# Reshaping a nanobody against a Vibrio prolyl isomerase

The target is a peptidyl-prolyl cis-trans isomerase from Vibrio, and the binder is a nanobody. Residues are numbered sequentially along each chain shown.

Target: MKVHYHGELLDGTVFDSSVERGEPISFGLNQVIKGWQEGVQLMVVGEKTRFYIPSNLGYGKNGTGPIPPSAVLIFDVELLAIE

Starting nanobody: EVQLVESGGGLVQPGGSLRLSCAASGRTSRILVMAWFRQAPGQEREFVAGIRWSDGSTLYADSVRGRFTNSRDNSKNTLYLQMNSLRAEDTAVYYCAALSHMIIVDYTPANFYNYWGQGTLVTVSS

Predicted starting complex, target first:
Amino acid sequence: MKVHYHGELLDGTVFDSSVERGEPISFGLNQVIKGWQEGVQLMVVGEKTRFYIPSNLGYGKNGTGPIPPSAVLIFDVELLAIE
Amino acid sequence: EVQLVESGGGLVQPGGSLRLSCAASGRTSRILVMAWFRQAPGQEREFVAGIRWSDGSTLYADSVRGRFTNSRDNSKNTLYLQMNSLRAEDTAVYYCAALSHMIIVDYTPANFYNYWGQGTLVTVSS
Repeated sequence: MKVHYHGELLDGTVFDSSVERGEPISFGLNQVIKGWQEGVQLMVVGEKTRFYIPSNLGYGKNGTGPIPPSAVLIFDVELLAIE
Repeated sequence: EVQLVESGGGLVQPGGSLRLSCAASGRTSRILVMAWFRQAPGQEREFVAGIRWSDGSTLYADSVRGRFTNSRDNSKNTLYLQMNSLRAEDTAVYYCAALSHMIIVDYTPANFYNYWGQGTLVTVSS
């Protein structure tokens, strides 16, 4: 699957964005966080959807890097292709 | 922007050891994983060893498990690869790479890495 995405915390902090880099990302569903596996597999090509991913489907109580513990993740995801 | 600079490559006899270093600079706070890849002539880049920056957990390719040790010094943003019991098949250009895509959990594919060093040559020859 090939997407553009933009990820924010609830406070508006951007933690990652393929849109800001200017390059989409291609991946297999088993290679990404669980919330994406559940949500992105339901999208159709050309769809743009906002996901609110609870921490148990993201990085949990531990967080990682710029993502604090128990964070809800907001992703705007555009499905560009199924590859 | 992240910049990666490798050092420590060279010529070594089979059974010998080398220690590679990779110094990271720039916007390193967003690094999720740092890893070593290698590329022998006529081969694709191969995952060697990786370390998740948040908890220090490591992953090794089966071909190097038990011989290579990946480690880090967070105070210097430096990744190390201690290579022991070197074999001729370990001959390759070794690349340091960094991954900042927060959605990726399977970090062994080279195409997920957004930052790469210039490479350092390791030659294992008698």

Every structure here was predicted, and every verdict on binding was computed from the interfaces in those structures; nothing was measured.

## 1. Leu32Asn and Ile103Met

The first candidate changed two binder loops. In CDR1, Leu32 rested against the target's Thr64. In CDR3, Ile103 sat among the target's Tyr5, Phe27, Val32, Trp36 and Phe75, while its backbone paired with that of Ile33.

Carrying Leu32Asn and Ile103Met, the binder was predicted to form a stronger interaction with the target than the starting design did, so it became the baseline. Asn32 now hydrogen-bonded to Thr64, a plausible gain in matching polar with polar. Met103 kept most of the greasy contacts and the backbone pairing. The two effects can't be separated.

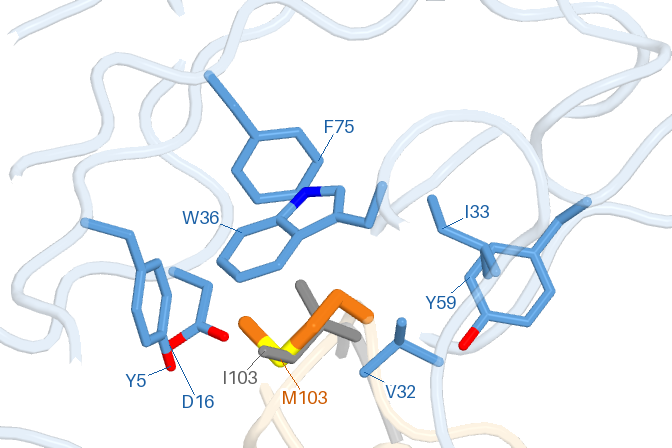
Ile103Met in close-up, with the old side chain in gray, the new one in orange and target residues, including Tyr5, Trp36 and Phe75, in blue. Dashes in these pictures mark polar contacts in a single prediction; the description keeps to bonds found in a majority of the models.

## 2. Asp55Gln

Asp55, in the binder's CDR2, only grazed the target's Asn62. This mutation swapped its short, charged side chain for a longer, neutral one.

Our model suggested that Asp55Gln enhances recognition of the target, and it was carried forward. Gln55 lightly touched Asn62, Gly63 and Thr64, perhaps because its extra length suits this polar loop. Nearby, the binder's Ser54 side chain gained a hydrogen bond to the backbone of Gly65, and Asp106 gained one to Gln31. Met103 lost its contact with Phe75.

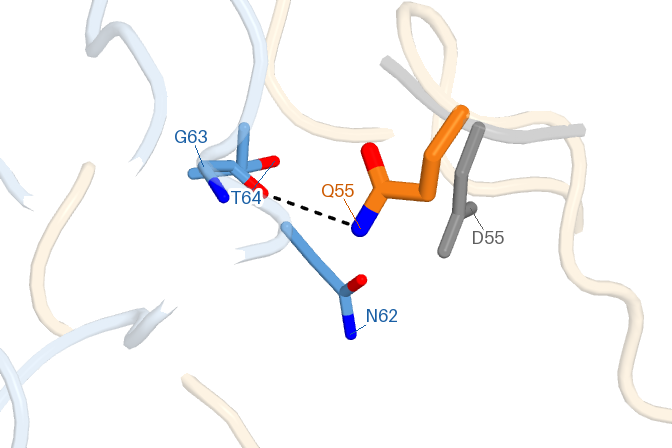
Asp55Gln beside the target's Asn62, Gly63 and Thr64.

## 3. Met103Asp and Phe112Tyr

Both mutations fell in CDR3. Met103 lay against the target's Tyr5, Val32 and Trp36, with its backbone bonded to Ile33. Phe112 covered Phe27 and Gln31.

Adding Met103Asp and Phe112Tyr to the binder should make binding much weaker, according to the prediction, so the baseline stayed put. The model could not settle on a reliable placement for either new residue, which leaves no contacts to interpret. A likely reason is that the negative charge of Asp103 fits poorly among greasy and aromatic neighbors.

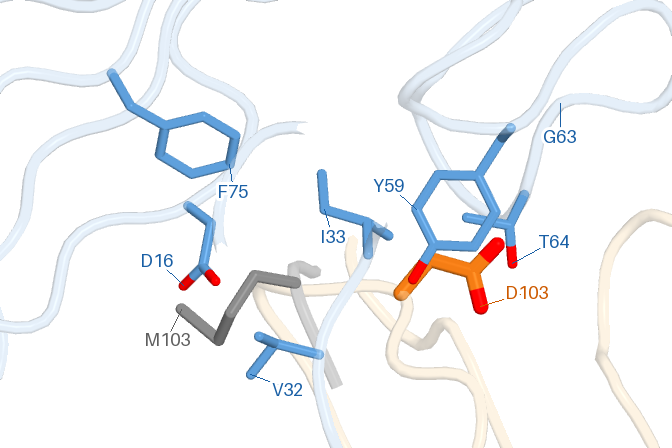
Met103Asp laid onto the earlier design's pose, near the target's Val32, Ile33 and Phe75.

## 4. Met103Leu and Phe112Tyr

This candidate again paired Phe112Tyr with a change at 103, but here the replacement was greasy. The old contacts were the same: Met103 on Tyr5, Val32 and Trp36, and Phe112 on Phe27 and Gln31.

With Met103Leu and Phe112Tyr in place, predicted binding fell sharply, and the baseline was kept. The local contacts don't explain it. Leu103 kept its neighbors and added Phe27, while Tyr112 gained side-chain hydrogen bonds to Gln31 and to the backbone of Gly28. Elsewhere, the binder's Arg30 lost its packing on Val14, and Asp106 lost its side-chain bond to Gln31.

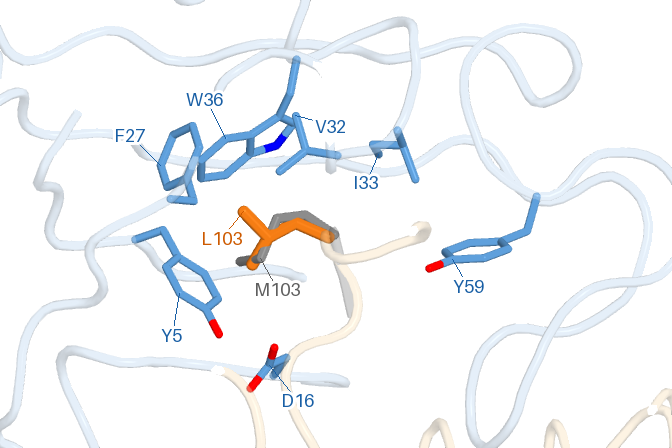
Met103Leu among the target's Tyr5, Phe27, Val32 and Trp36.

## 5. His101Phe and Met103Leu

Leucine returned at 103, now joined by a change at His101. In the baseline, that CDR3 histidine hydrogen-bonded to the target's Tyr5 and Arg21 and packed on Ile25. Met103 was still set against Tyr5, Val32 and Trp36.

Honestly, the His101Phe and Met103Leu mutant looked like a big step backward in the predictions, and it was dropped. Neither new residue had a trustworthy position. Phenylalanine cannot replace the histidine's side-chain hydrogen bonds, which may be part of the problem, but the leucine was changed at the same time.

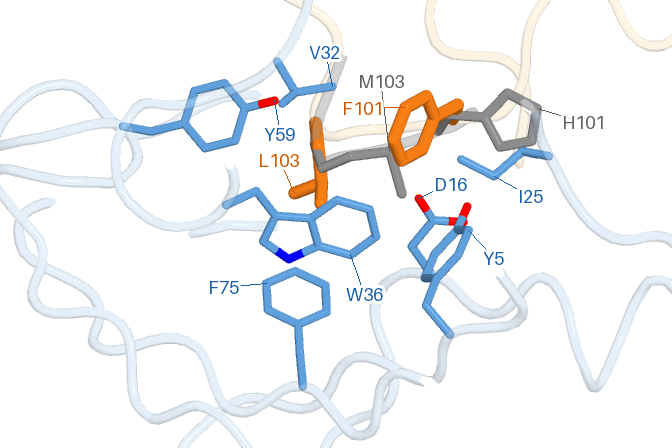
His101Phe and Met103Leu near the target's Tyr5, Ile25 and Trp36.

## 6. Asn32Tyr and Met103Ile

Here position 103 went back to its original isoleucine, while CDR1's Asn32, hydrogen-bonded to the target's Thr64, became a tyrosine.

The Asn32Tyr and Met103Ile change was predicted to hurt binding badly, and the baseline stood. Tyr32 packed on Thr64 but lost the hydrogen bond. Ile103 kept its greasy contacts, regained Phe75 and added a backbone bond to Tyr59. The clearest loss was next door, where the binder's Arg30 gave up its salt bridge with Glu20 and its contacts with Val14. The bulk of Tyr32 may have disturbed that area, though the pair leaves this uncertain.

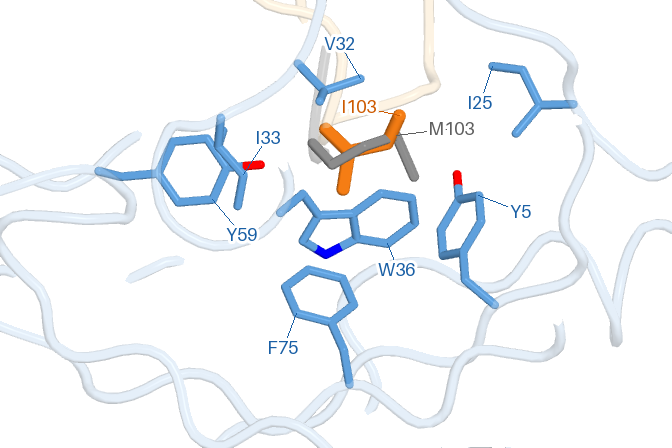
Met103Ile beside the target's Tyr5, Val32, Trp36 and Phe75.

## 7. Ser54Asn and His101Met

Ser54, in CDR2, used its side chain to hydrogen-bond to the backbone of the target's Gly65. His101 still bonded to Tyr5 and Arg21 and packed on Ile25.

Carrying Ser54Asn and His101Met, the binder was predicted to form a weaker interaction than the baseline's, so neither mutation was kept. Asn54 held on to the bond and also packed on Gly65. Met101 kept only Ile25, and the loss of both polar contacts is a reasonable suspect. The binder's Ile104 also lost Ile25, and Asp106 lost its side-chain bond to Gln31.

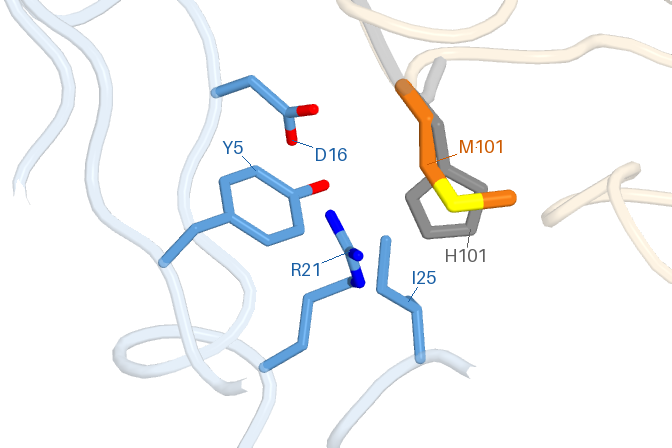
His101Met near the target's Tyr5, Arg21 and Ile25.

## 8. Arg30Tyr

Arg30, in CDR1, formed a salt bridge with the target's Glu20, hydrogen-bonded to the backbone of Val14 and packed on that same residue. Tyrosine would give up the positive charge for an aromatic ring.

Our model suggested that Arg30Tyr does not affect recognition of the target, and the baseline was left unchanged. Tyr30 packed on Phe15 and Pro66 instead. These new greasy contacts may have made up for the lost salt bridge.

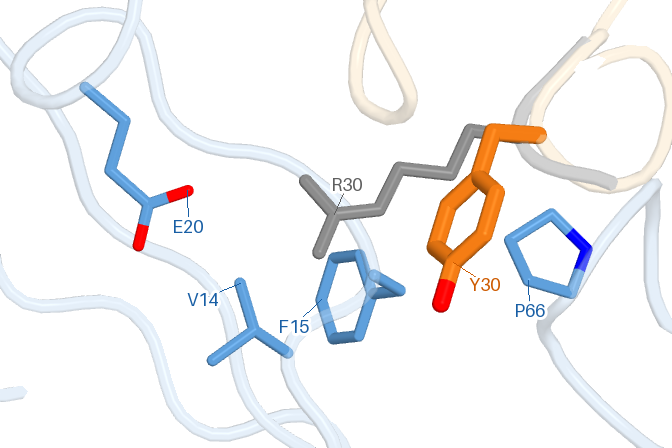
Arg30Tyr beside the target's Val14, Phe15, Glu20 and Pro66.

## 9. Asn32Ser and Asp106Tyr

Asn32 again gave up its place, this time to a smaller polar residue. In CDR3, Asp106 had paired with the target's Gln31 through its backbone, and its side chain had hydrogen-bonded to the same residue.

Adding Asn32Ser and Asp106Tyr to the binder should make binding much weaker, the model predicted, and the baseline remained. Neither new residue was placed with confidence. Tyrosine is far bulkier than aspartate and carries no charge, so it may not fit beside Gln31, but the serine could have contributed.

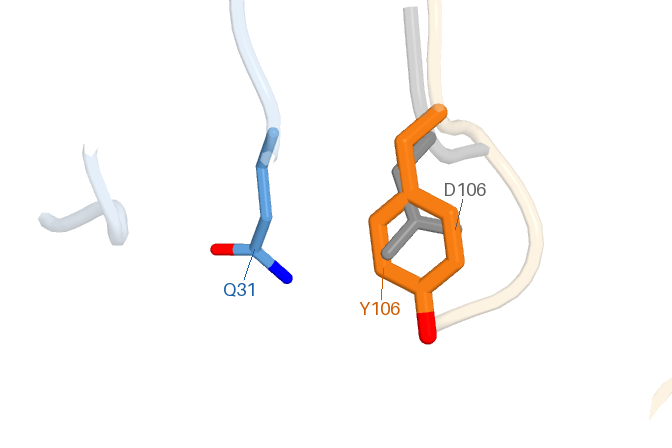
Asp106Tyr laid onto the earlier design's pose, beside the target's Gln31.

## 10. Ser100Leu and Asn114Ile

Both CDR3 residues sat at the fringe of the interface. Ser100 brushed the target's Asp16 and Arg21, and Asn114 brushed Arg21. Both mutations replaced a polar side chain with a greasy one.

With Ser100Leu and Asn114Ile in place, predicted binding rose, and this candidate became the new baseline. Leu100 touched the target no more than the serine had. Ile114 now packed on Arg21, perhaps against the carbon-rich part of that long side chain. The binder's Val105 lost a contact with Tyr59. Which mutation mattered more is unknown.

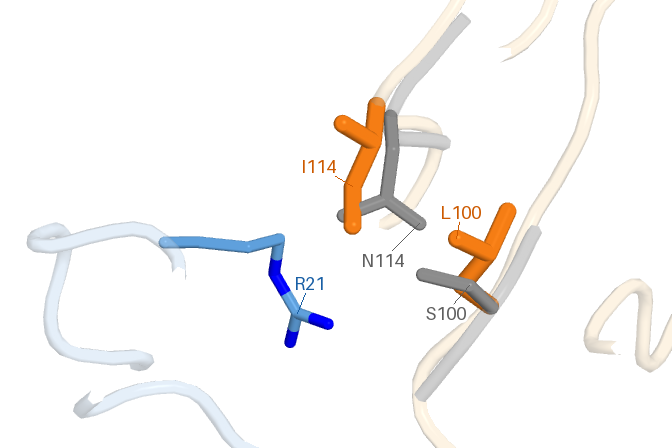
Ser100Leu and Asn114Ile around the target's Arg21.

## 11. Ile104Ser

Ile104, in the middle of CDR3, packed on the target's Ile25. This single mutation put a small polar residue there.

Honestly, the Ile104Ser mutant looked like a large step backward in the predictions, and it was not kept. No reliable placement emerged for Ser104. Serine offers much less greasy surface than isoleucine, which probably left Ile25 poorly covered. With nothing else changed, the predicted loss belongs to this mutation alone.

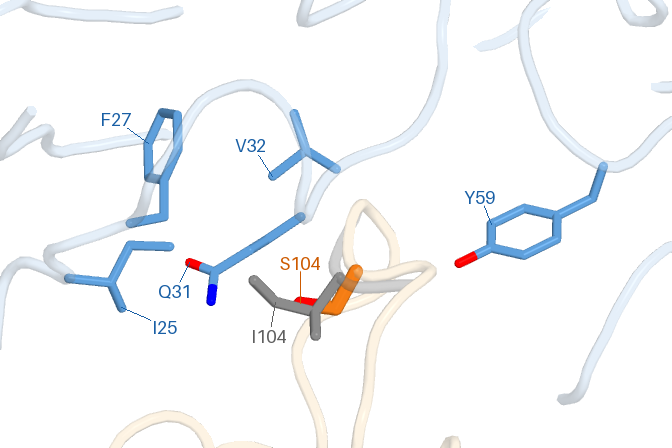
Ile104Ser near the target's Ile25, Phe27 and Val32.

## 12. Arg30Asn and Asp106Leu

Arg30 still held Glu20 and the Val14 backbone, and Asp106 still held Gln31 through both backbone and side chain. This candidate replaced both.

The Arg30Asn and Asp106Leu change was predicted to hurt binding badly, so the baseline stood. Neither residue had a dependable position. Arg30Tyr had been neutral, which points, though not firmly, toward position 106, where leucine cannot offer a side-chain hydrogen bond to Gln31.

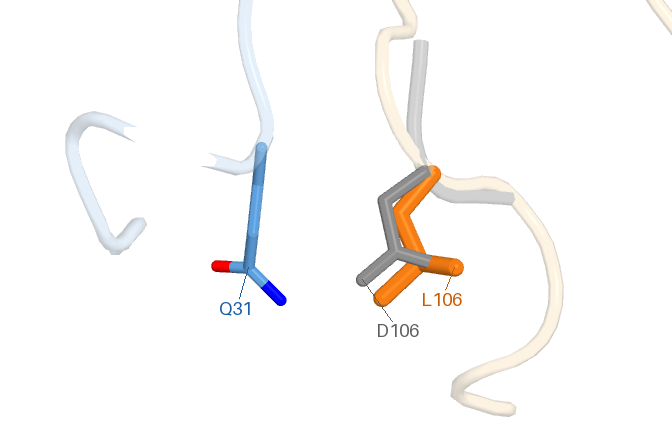
Asp106Leu laid onto the earlier design's pose, beside the target's Gln31.

## 13. Met103Ile and Phe112Leu

Met103 now touched the target's Tyr5, Val32, Ile33 and Trp36, and Phe112 covered Ile25, Phe27 and Gln31. Both mutations kept the side chains greasy.

Carrying Met103Ile and Phe112Leu, the binder was predicted to form a much weaker interaction than the baseline's, and it was set aside. Ile103 kept its backbone pairing and shifted toward Ile25 and Phe75. Leu112 only skimmed Ser26 and Gln31, perhaps because it lacks the broad aromatic face of phenylalanine. Arg30 also lost its salt bridge with Glu20.

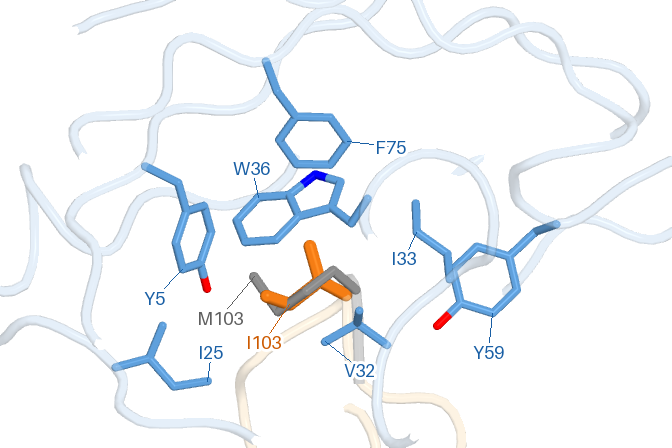
Met103Ile among the target's Tyr5, Ile25, Trp36 and Phe75.

## 14. Arg30Ser and Phe112Tyr

Phe112Tyr came back, now beside Arg30Ser. Arg30 bridged to the target's Glu20 and held Val14, while Phe112 packed on Ile25, Phe27 and Gln31.

Our model suggested that Arg30Ser and Phe112Tyr together do not affect recognition of the target, and the baseline was retained. Ser30 made no steady contact. Tyr112 lost Ile25 but gained side-chain hydrogen bonds to Gln31 and the backbone of Gly28, which may have offset the losses at position 30.

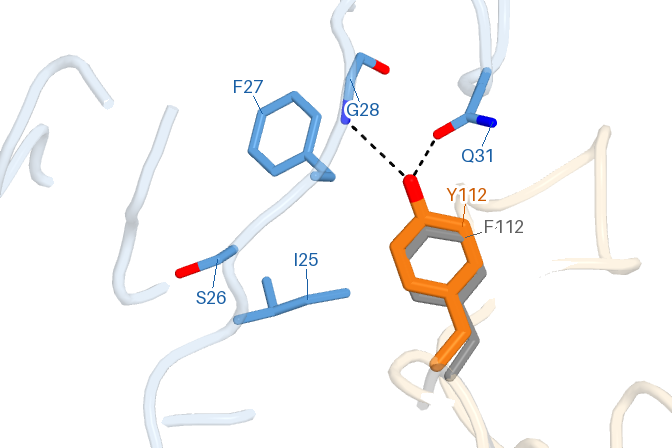
Phe112Tyr near the target's Phe27, Gly28 and Gln31.

## 15. Met103Gln

This candidate tested position 103 alone, exchanging methionine for a side chain of similar length but polar. Met103 touched Tyr5, Val32, Ile33 and Trp36.

Adding Met103Gln to the binder should make binding weaker, by the model's estimate, so methionine stayed. Gln103 kept the backbone pairing and most of the contacts, losing only its packing on Ile33. With the shape largely preserved, the likely cost is a polar group in greasy surroundings.

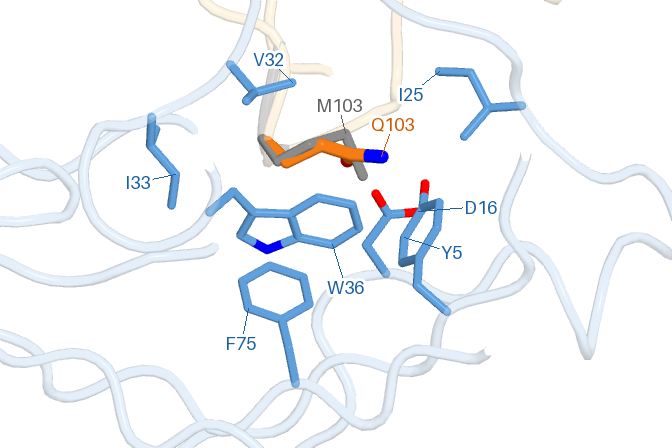
Met103Gln among the target's Tyr5, Val32, Ile33 and Trp36.

## 16. Val105Trp and Asn111Lys

Val105, in CDR3, packed on the target's Val32 and Ile33 and paired with the backbone of Gln31. Asn111, further along the loop, barely reached Ser26.

With Val105Trp and Asn111Lys in place, predicted binding rose, and the candidate became the baseline. Trp105 kept the old contacts and added Tyr59, a plausible benefit of its large aromatic surface. Lys111 made only light contact with Ser26 and Gln31. The binder's Asn32 also gained a hydrogen bond to Tyr59. The pair shares the credit.

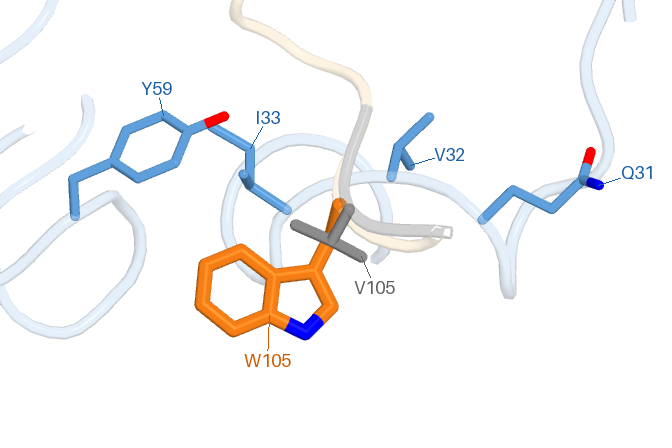
Val105Trp beside the target's Gln31, Val32, Ile33 and Tyr59.

## The final design

This last candidate was the overall best, predicted to bind far better than the starting nanobody, with a confidently modelled interface.

Final nanobody: EVQLVESGGGLVQPGGSLRLSCAASGRTSRINVMAWFRQAPGQEREFVAGIRWSQGSTLYADSVRGRFTNSRDNSKNTLYLQMNSLRAEDTAVYYCAALLHMMIWDYTPAKFYIYWGQGTLVTVSS

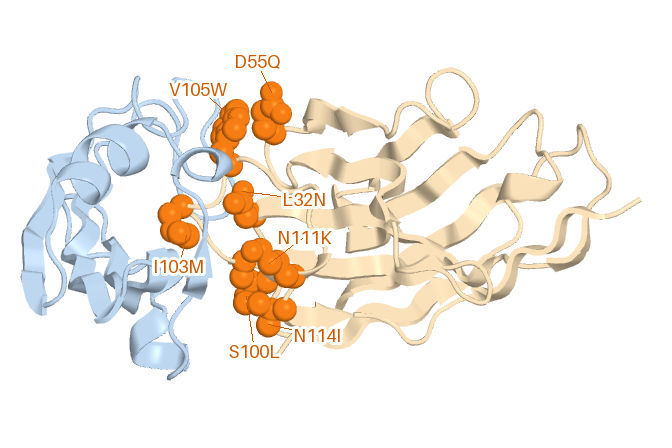
The whole final complex, with the target in pale blue, the binder in pale orange and the side chains that differ from the start as orange spheres.

## What this target wants from a binder

The predictions favor a greasy CDR3 core. Position 103 sits among Tyr5, Trp36 and Phe75, and methionine did best there. Glutamine alone weakened predicted binding, while aspartate, leucine and isoleucine appeared only in losing pairs. Position 104 needs a greasy side chain against Ile25; serine there was very costly. At 105, a broad aromatic residue looks promising beside Val32, Ile33 and Tyr59.

Around that core, the predictions favor polar side chains with specific partners: His101 for Tyr5 and Arg21, Asp106 for Gln31, and Asn32 for Thr64. Every replacement tried for these three lost, though always alongside another mutation. In CDR2, a neutral, longer Gln55 suits the loop around Asn62 better than aspartate.

Position 112 seems to want an aromatic ring: tyrosine was tolerated in one pair, whereas leucine appeared in a poor one. Position 30 is forgiving, since tyrosine was neutral there. At the edge, a greasy residue at 114 may help by covering Arg21. Above all, avoid placing charge or polarity in the pocket at 103 and 104, or giving up the polar partners around it.